Interviewer: The target is MazF, the toxin of a bacterial toxin-antitoxin pair, and the binder is an 86-residue minibinder.

Target sequence: MKRGDVVIVSLSGDYGKMRPAVVVQHDQANPTHASIVVCPFSSCLIDAPLFRISVEPTATNGLETTSQIMVDKISAVRRDRLRQVVGRLDDAVMVQINRTLALWLGL

Starting binder: MLRIYLDRGKENIALTVNTETGEAMIQVGRQEVPMEEVDKVETDDEDVKAFLAELKELVKQMDFEGIKELFREFAEEQNGELFIFR

Structure prediction before any mutation:
């Protein structure tokens, strides 16, 4: 499990409420840390570039339809809440995530 | 592998189908079973019961476009968010 992986997670501790998310945690910590930091996806598209990144389907990201990464909903989830890896974001989108995180967090 | 996740604000519904074999797992809330055992899923939601009955038949036929269309229609009816991965 690496930074940029698209994974299925249970957010907010409700095991029955699963959605895709992208791993944003540093790879060096991912194998052993008890939690993984992710940004969830939304299928509801809004014009909010300060905290939303639109992602179109590609062969490697696994998406069938355009979705948005909710950078404002970044959270740590327990490792046991991750179900599986379903795809991977390309480097260009990860650069957008980096920039959007810096803006959202005032860095 | 076809993976479909429906977040409907209530118990979520997820389907995983091996498109080469037709083998499938269905998850309704915390209940996860092979698709052939879907009648063991406990729910008091009549819309979910009807949906699962239609889904069972489409999975048996390996009608993957029909499965995706059924999920899109149900997601719209439930005002849910739908994610499909191929």

What is the site like?

Designer: It spans target strands carrying R19, P20, F41 and V86, and target loops around G16, S43 and E64. Every structure and binding outcome here is computed, not measured. Residues are the binder's unless I assign them to the target, and each mutant is built on and compared with the incumbent, the best design so far.

Interviewer: What do N12->W and F85->T together do to predicted binding?

Designer: Little. W12 trades asparagine's hydrogen bonds to the target's G16 and M18 backbone for one to its Y15 backbone. F85 nestled against target V6, P20, G62, L63 and V86, a patch T85 only grazes. The effects could offset each other, and neither substitution is kept.

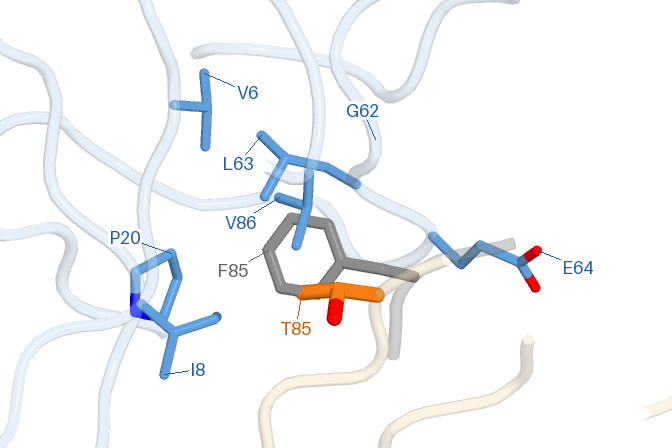
F85->T near target P20, L63 and V86, with the old side chain gray, the new one orange and target residues blue. Only one of the repeated predictions is pictured each time, with dashes for its possible hydrogen bonds; the discussion ignores those that don't recur across predictions.

Interviewer: Suppose E11->L were present. Would this be a poorer binder?

Designer: No, it is predicted to be about as good. This loop glutamate only brushes target G16, and leucine finds no lasting contact. The incumbent stays.

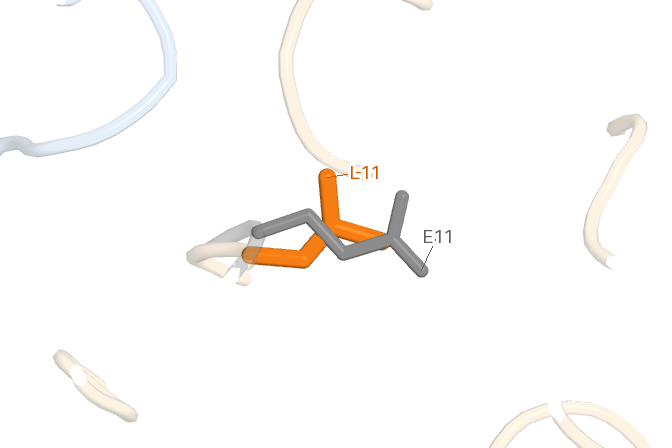
E11->L, with no target residue close enough to draw.

Interviewer: Any binding penalty from E81->G?

Designer: Yes, a large predicted one. E81, on strand 5, forms a salt bridge with target R19 and hydrogen bonds with target S42 and S43. Glycine has no side chain for these, which probably explains why the mutant cannot be reliably placed.

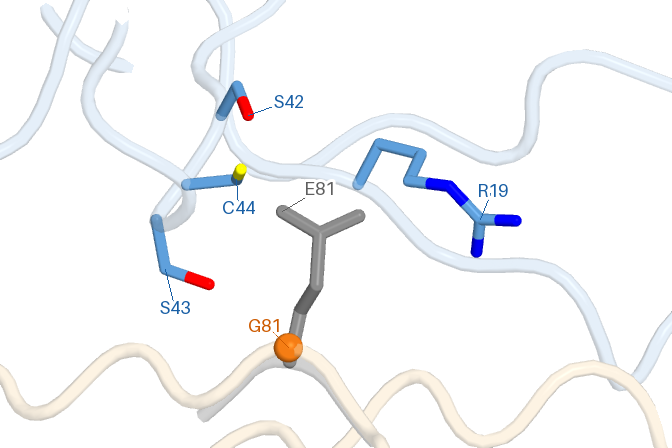
E81->G beside target R19, S42 and S43.

Interviewer: Rate D7->L with N12->Y: helps, hurts or neutral?

Designer: Hurts, by prediction. Both new side chains rest against the target around its M18, but strand 1 loses D7's salt bridge to target R19, and N12's hydrogen bonds vanish. Packing seems a poor substitute for those polar contacts, though the blame can't be divided.

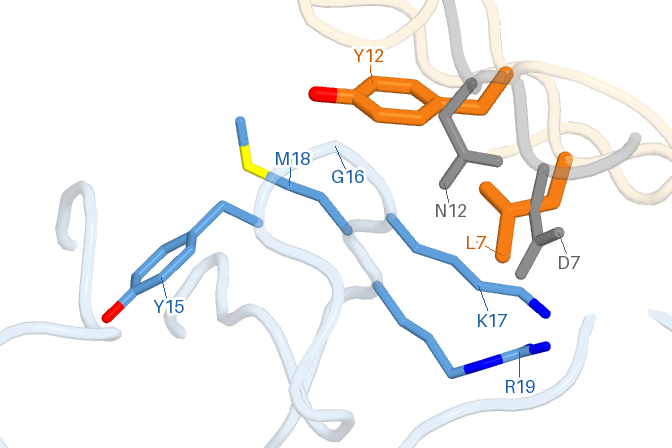
D7->L and N12->Y near target G16, K17, M18 and R19.

Interviewer: Do Y5->V and E81->Q push affinity up or down?

Designer: Far down, in the prediction. Y5, on strand 1, lay against target I8 and hydrogen-bonded to target Q84. Valine is shorter, and glutamine lacks E81's charge for target R19. Either could matter, and no dependable complex emerges to inspect.

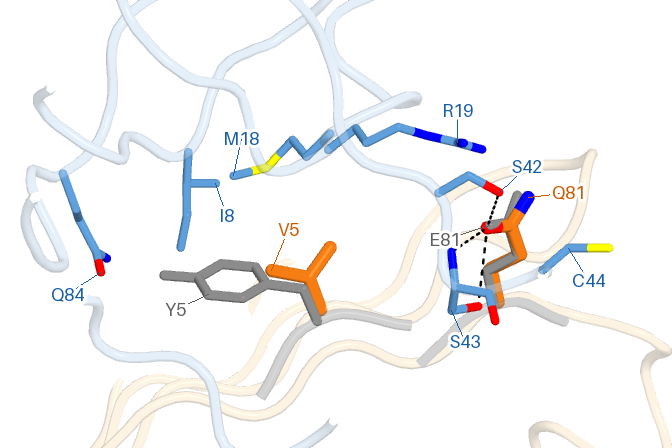
Y5->V and E81->Q with target I8, R19, S43 and Q84.

Interviewer: Give me a verdict on the predicted effect of R30->G.

Designer: None. This loop arginine only skims target D14, Y15 and G16, and glycine still skims that tyrosine, so there seems little to lose. The starting design remains the incumbent.

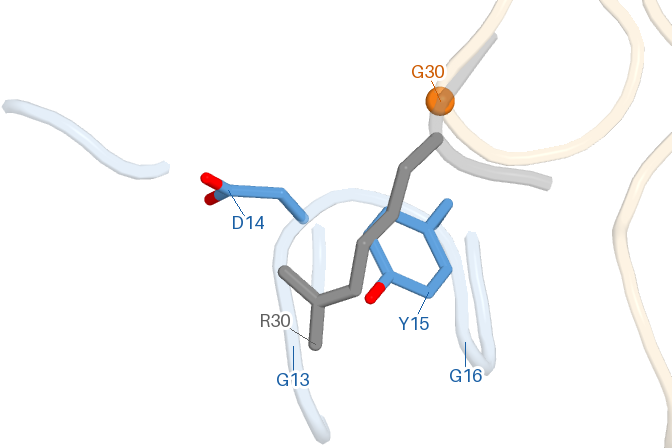
R30->G near target D14, Y15 and G16.

Interviewer: With R3->H and R86->Y, would binding be poorer?

Designer: Yes, it is expected to be much poorer. R3, on strand 1, leaned on target Q84 and V86, while the terminal R86 hydrogen-bonded to the backbone of target G62 and L63. Rings may fit worse than flexible arginines, but the mutant's placement is too uncertain to say.

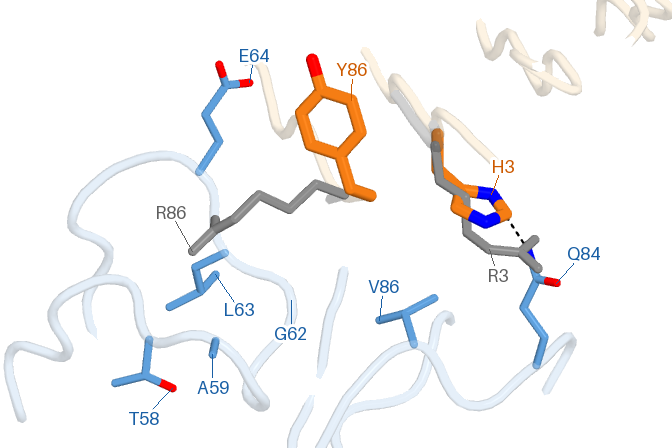
R3->H and R86->Y with target G62, L63, Q84 and V86.

Interviewer: Does F85->Y carry a penalty?

Designer: A heavy one, as modelled. Phenylalanine sat among the target's nonpolar V6, P20, L63 and V86, and tyrosine yields no convincing bound arrangement. Its hydroxyl presumably lacks room or a hydrogen-bond partner there.

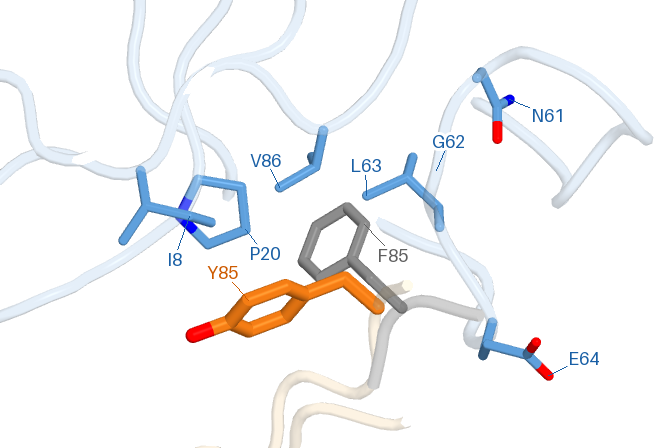
F85->Y near target P20, G62, L63 and V86.

Interviewer: Does F83->L help, hurt or do neither?

Designer: It hurts predicted binding badly. F83, on strand 5, lay across target P20, F41, S42 and S43, and with leucine the binder has no clear position. A flat aromatic face probably suits the target's proline and phenylalanine better than a branched chain does.

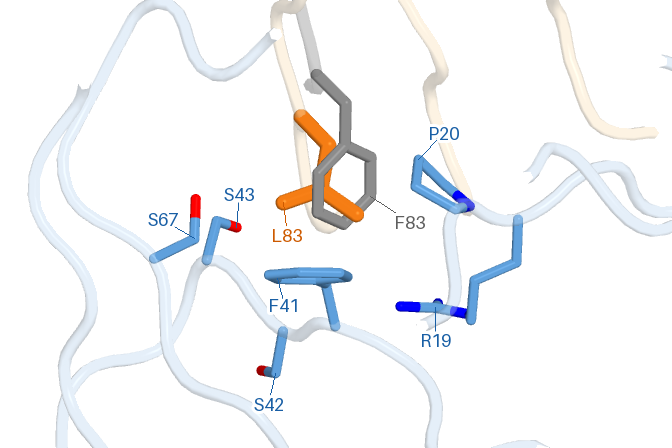
F83->L beside target P20, F41, S42 and S43.

Interviewer: Which way do Q27->S and F85->V move affinity?

Designer: Up, by prediction, and this mutant becomes the incumbent. On strand 3, S27 gives up only glancing contacts. V85 keeps just target V86 from the ring's old partners, and N12 loses hydrogen bonds, but Y5, D7 and F83 gain packing against target M18, K17 and R19, respectively. Perhaps the binder settles differently.

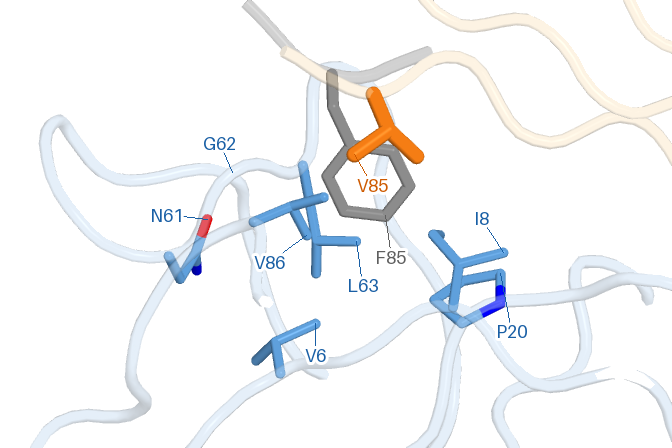
F85->V near target V6, P20, L63 and V86.

Interviewer: Sum up the predicted consequence of E81->A with R86->M.

Designer: Steep decline. Alanine cannot make E81's bonds to target R19, S42 and S43, and methionine cannot keep the salt bridge R86 now forms with target E64. No trustworthy complex results, and both losses may contribute.

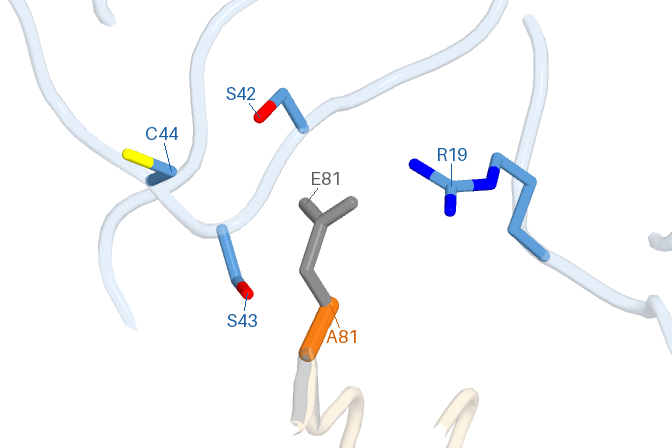
E81->A laid onto the earlier design's pose, near target R19, S42 and S43.

Interviewer: Suppose V85->F brings the ring back. A poorer binder?

Designer: Yes, poorer in the model. The ring regains target V6, P20, G62 and L63, while R86 stops resting on target E64. With S27 unchanged, this isolates valine's advantage. The ring touches more, but its bulk may compromise the neighboring fit.

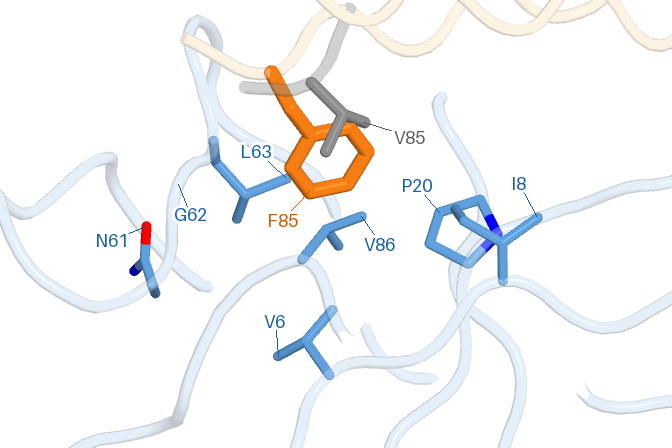
V85->F among target V6, P20, G62, L63 and V86.

Interviewer: Any cost to E81->D together with V85->F?

Designer: Yes, a large predicted cost. F85 makes its familiar contacts, and D81 still reaches target R19 and S43 but loses the hydrogen bonds to the target's S42 and S43 backbone. Since V85->F alone costs less, aspartate is probably too short for the full network.

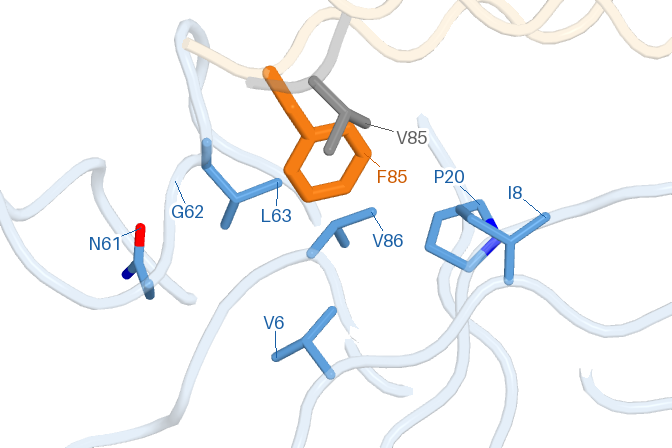
V85->F beside target P20, L63 and V86.

Interviewer: How would you rate A14->W with R30->G?

Designer: It helps predicted binding, and both are carried forward. On strand 2, A14 made no lasting contact, whereas W14 covers target G16 and M18 and hydrogen-bonds to the backbone of target Y15. G30 gives up arginine's packing on that tyrosine. Tryptophan is the likelier contributor, although R30->G was neutral alone only in an earlier design.

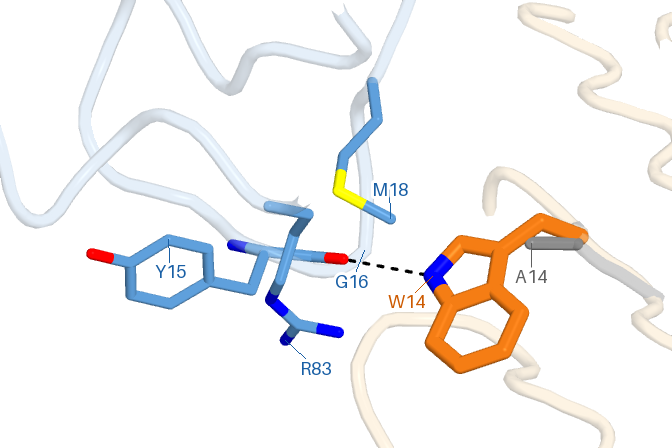
A14->W near target Y15, G16 and M18.

Interviewer: Up or down for W14->A with Q31->G?

Designer: Computed affinity goes down. Alanine loses the tryptophan's contacts, while G31, on strand 4, merely grazes target Y15 where glutamine had no regular partner. That fits a useful W14, though glycine might also loosen its strand.

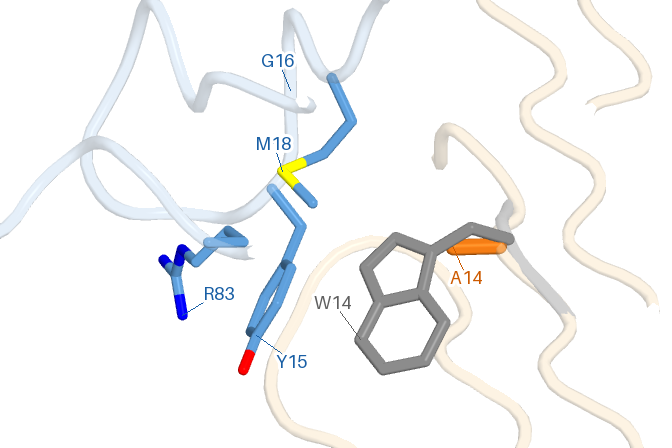
W14->A near target Y15, G16 and M18.

Interviewer: A verdict on the predicted effect of E73->R?

Designer: Improvement. The mutant becomes the incumbent, but neither residue at this helix 2 position holds any contact with the target, so the contacts don't explain it.

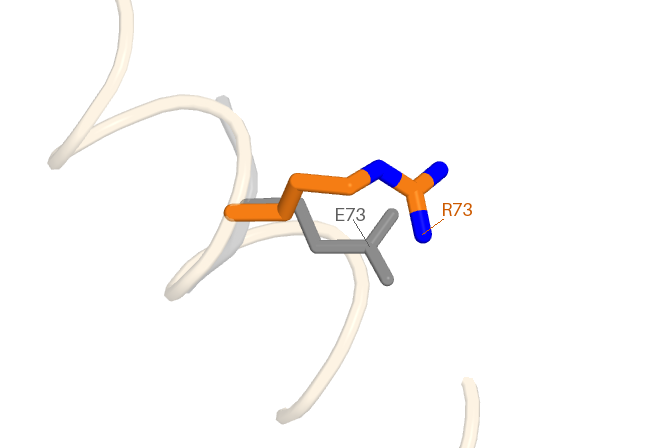
E73->R, with no target residue near enough to show.

Interviewer: Would S27->T with R86->H make a poorer binder?

Designer: Yes, by prediction. H86 keeps the backbone bond to target G62 but loses arginine's hydrogen bonds to the backbone of target T58 and L63. T27 loses a faint touch on target G16, and W14's bond to target Y15 also goes. Histidine's shorter reach may matter, but it isn't isolated.

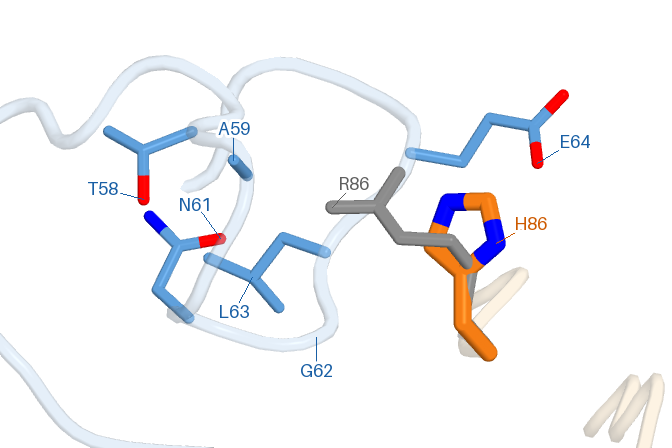
R86->H beside target T58, G62, L63 and E64.

Interviewer: Which design is best overall?

Designer: The one carrying A14->W, Q27->S, R30->G, E73->R and F85->V. It is predicted to bind far better than the start, with a confidently modelled interface.

Final binder: MLRIYLDRGKENIWLTVNTETGEAMISVGGQEVPMEEVDKVETDDEDVKAFLAELKELVKQMDFEGIKELFRRFAEEQNGELFIVR

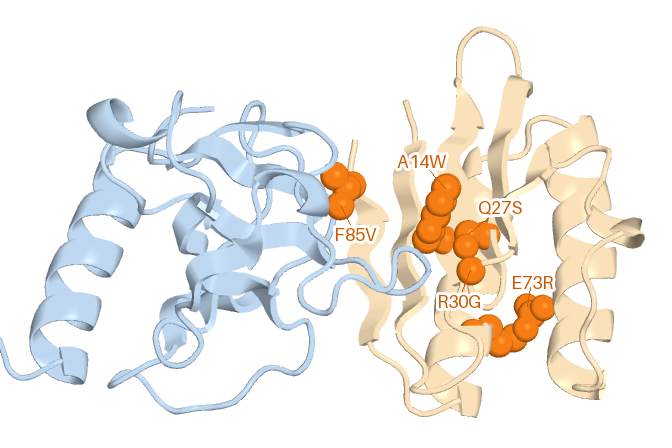
The final complex, with the target pale blue, the binder pale orange and side chains that differ from the start as orange spheres.

Interviewer: What does this target want from a binder?

Designer: The predictions favor an interface built on strand 5: glutamate at 81 for target R19, S42 and S43, phenylalanine at 83 against target P20 and F41, and compact valine at 85, with backbone bonds from 84 and 86 to target E64 and G62. On less direct evidence from paired substitutions, they favor tryptophan at 14 for the target's Y15 to M18 loop, and keeping R3, Y5, D7 and R86. They also prefer arginine at 73, for no visible reason. They disfavor shortening or neutralizing E81, leucine at 83, and an aromatic ring at 85, especially tyrosine.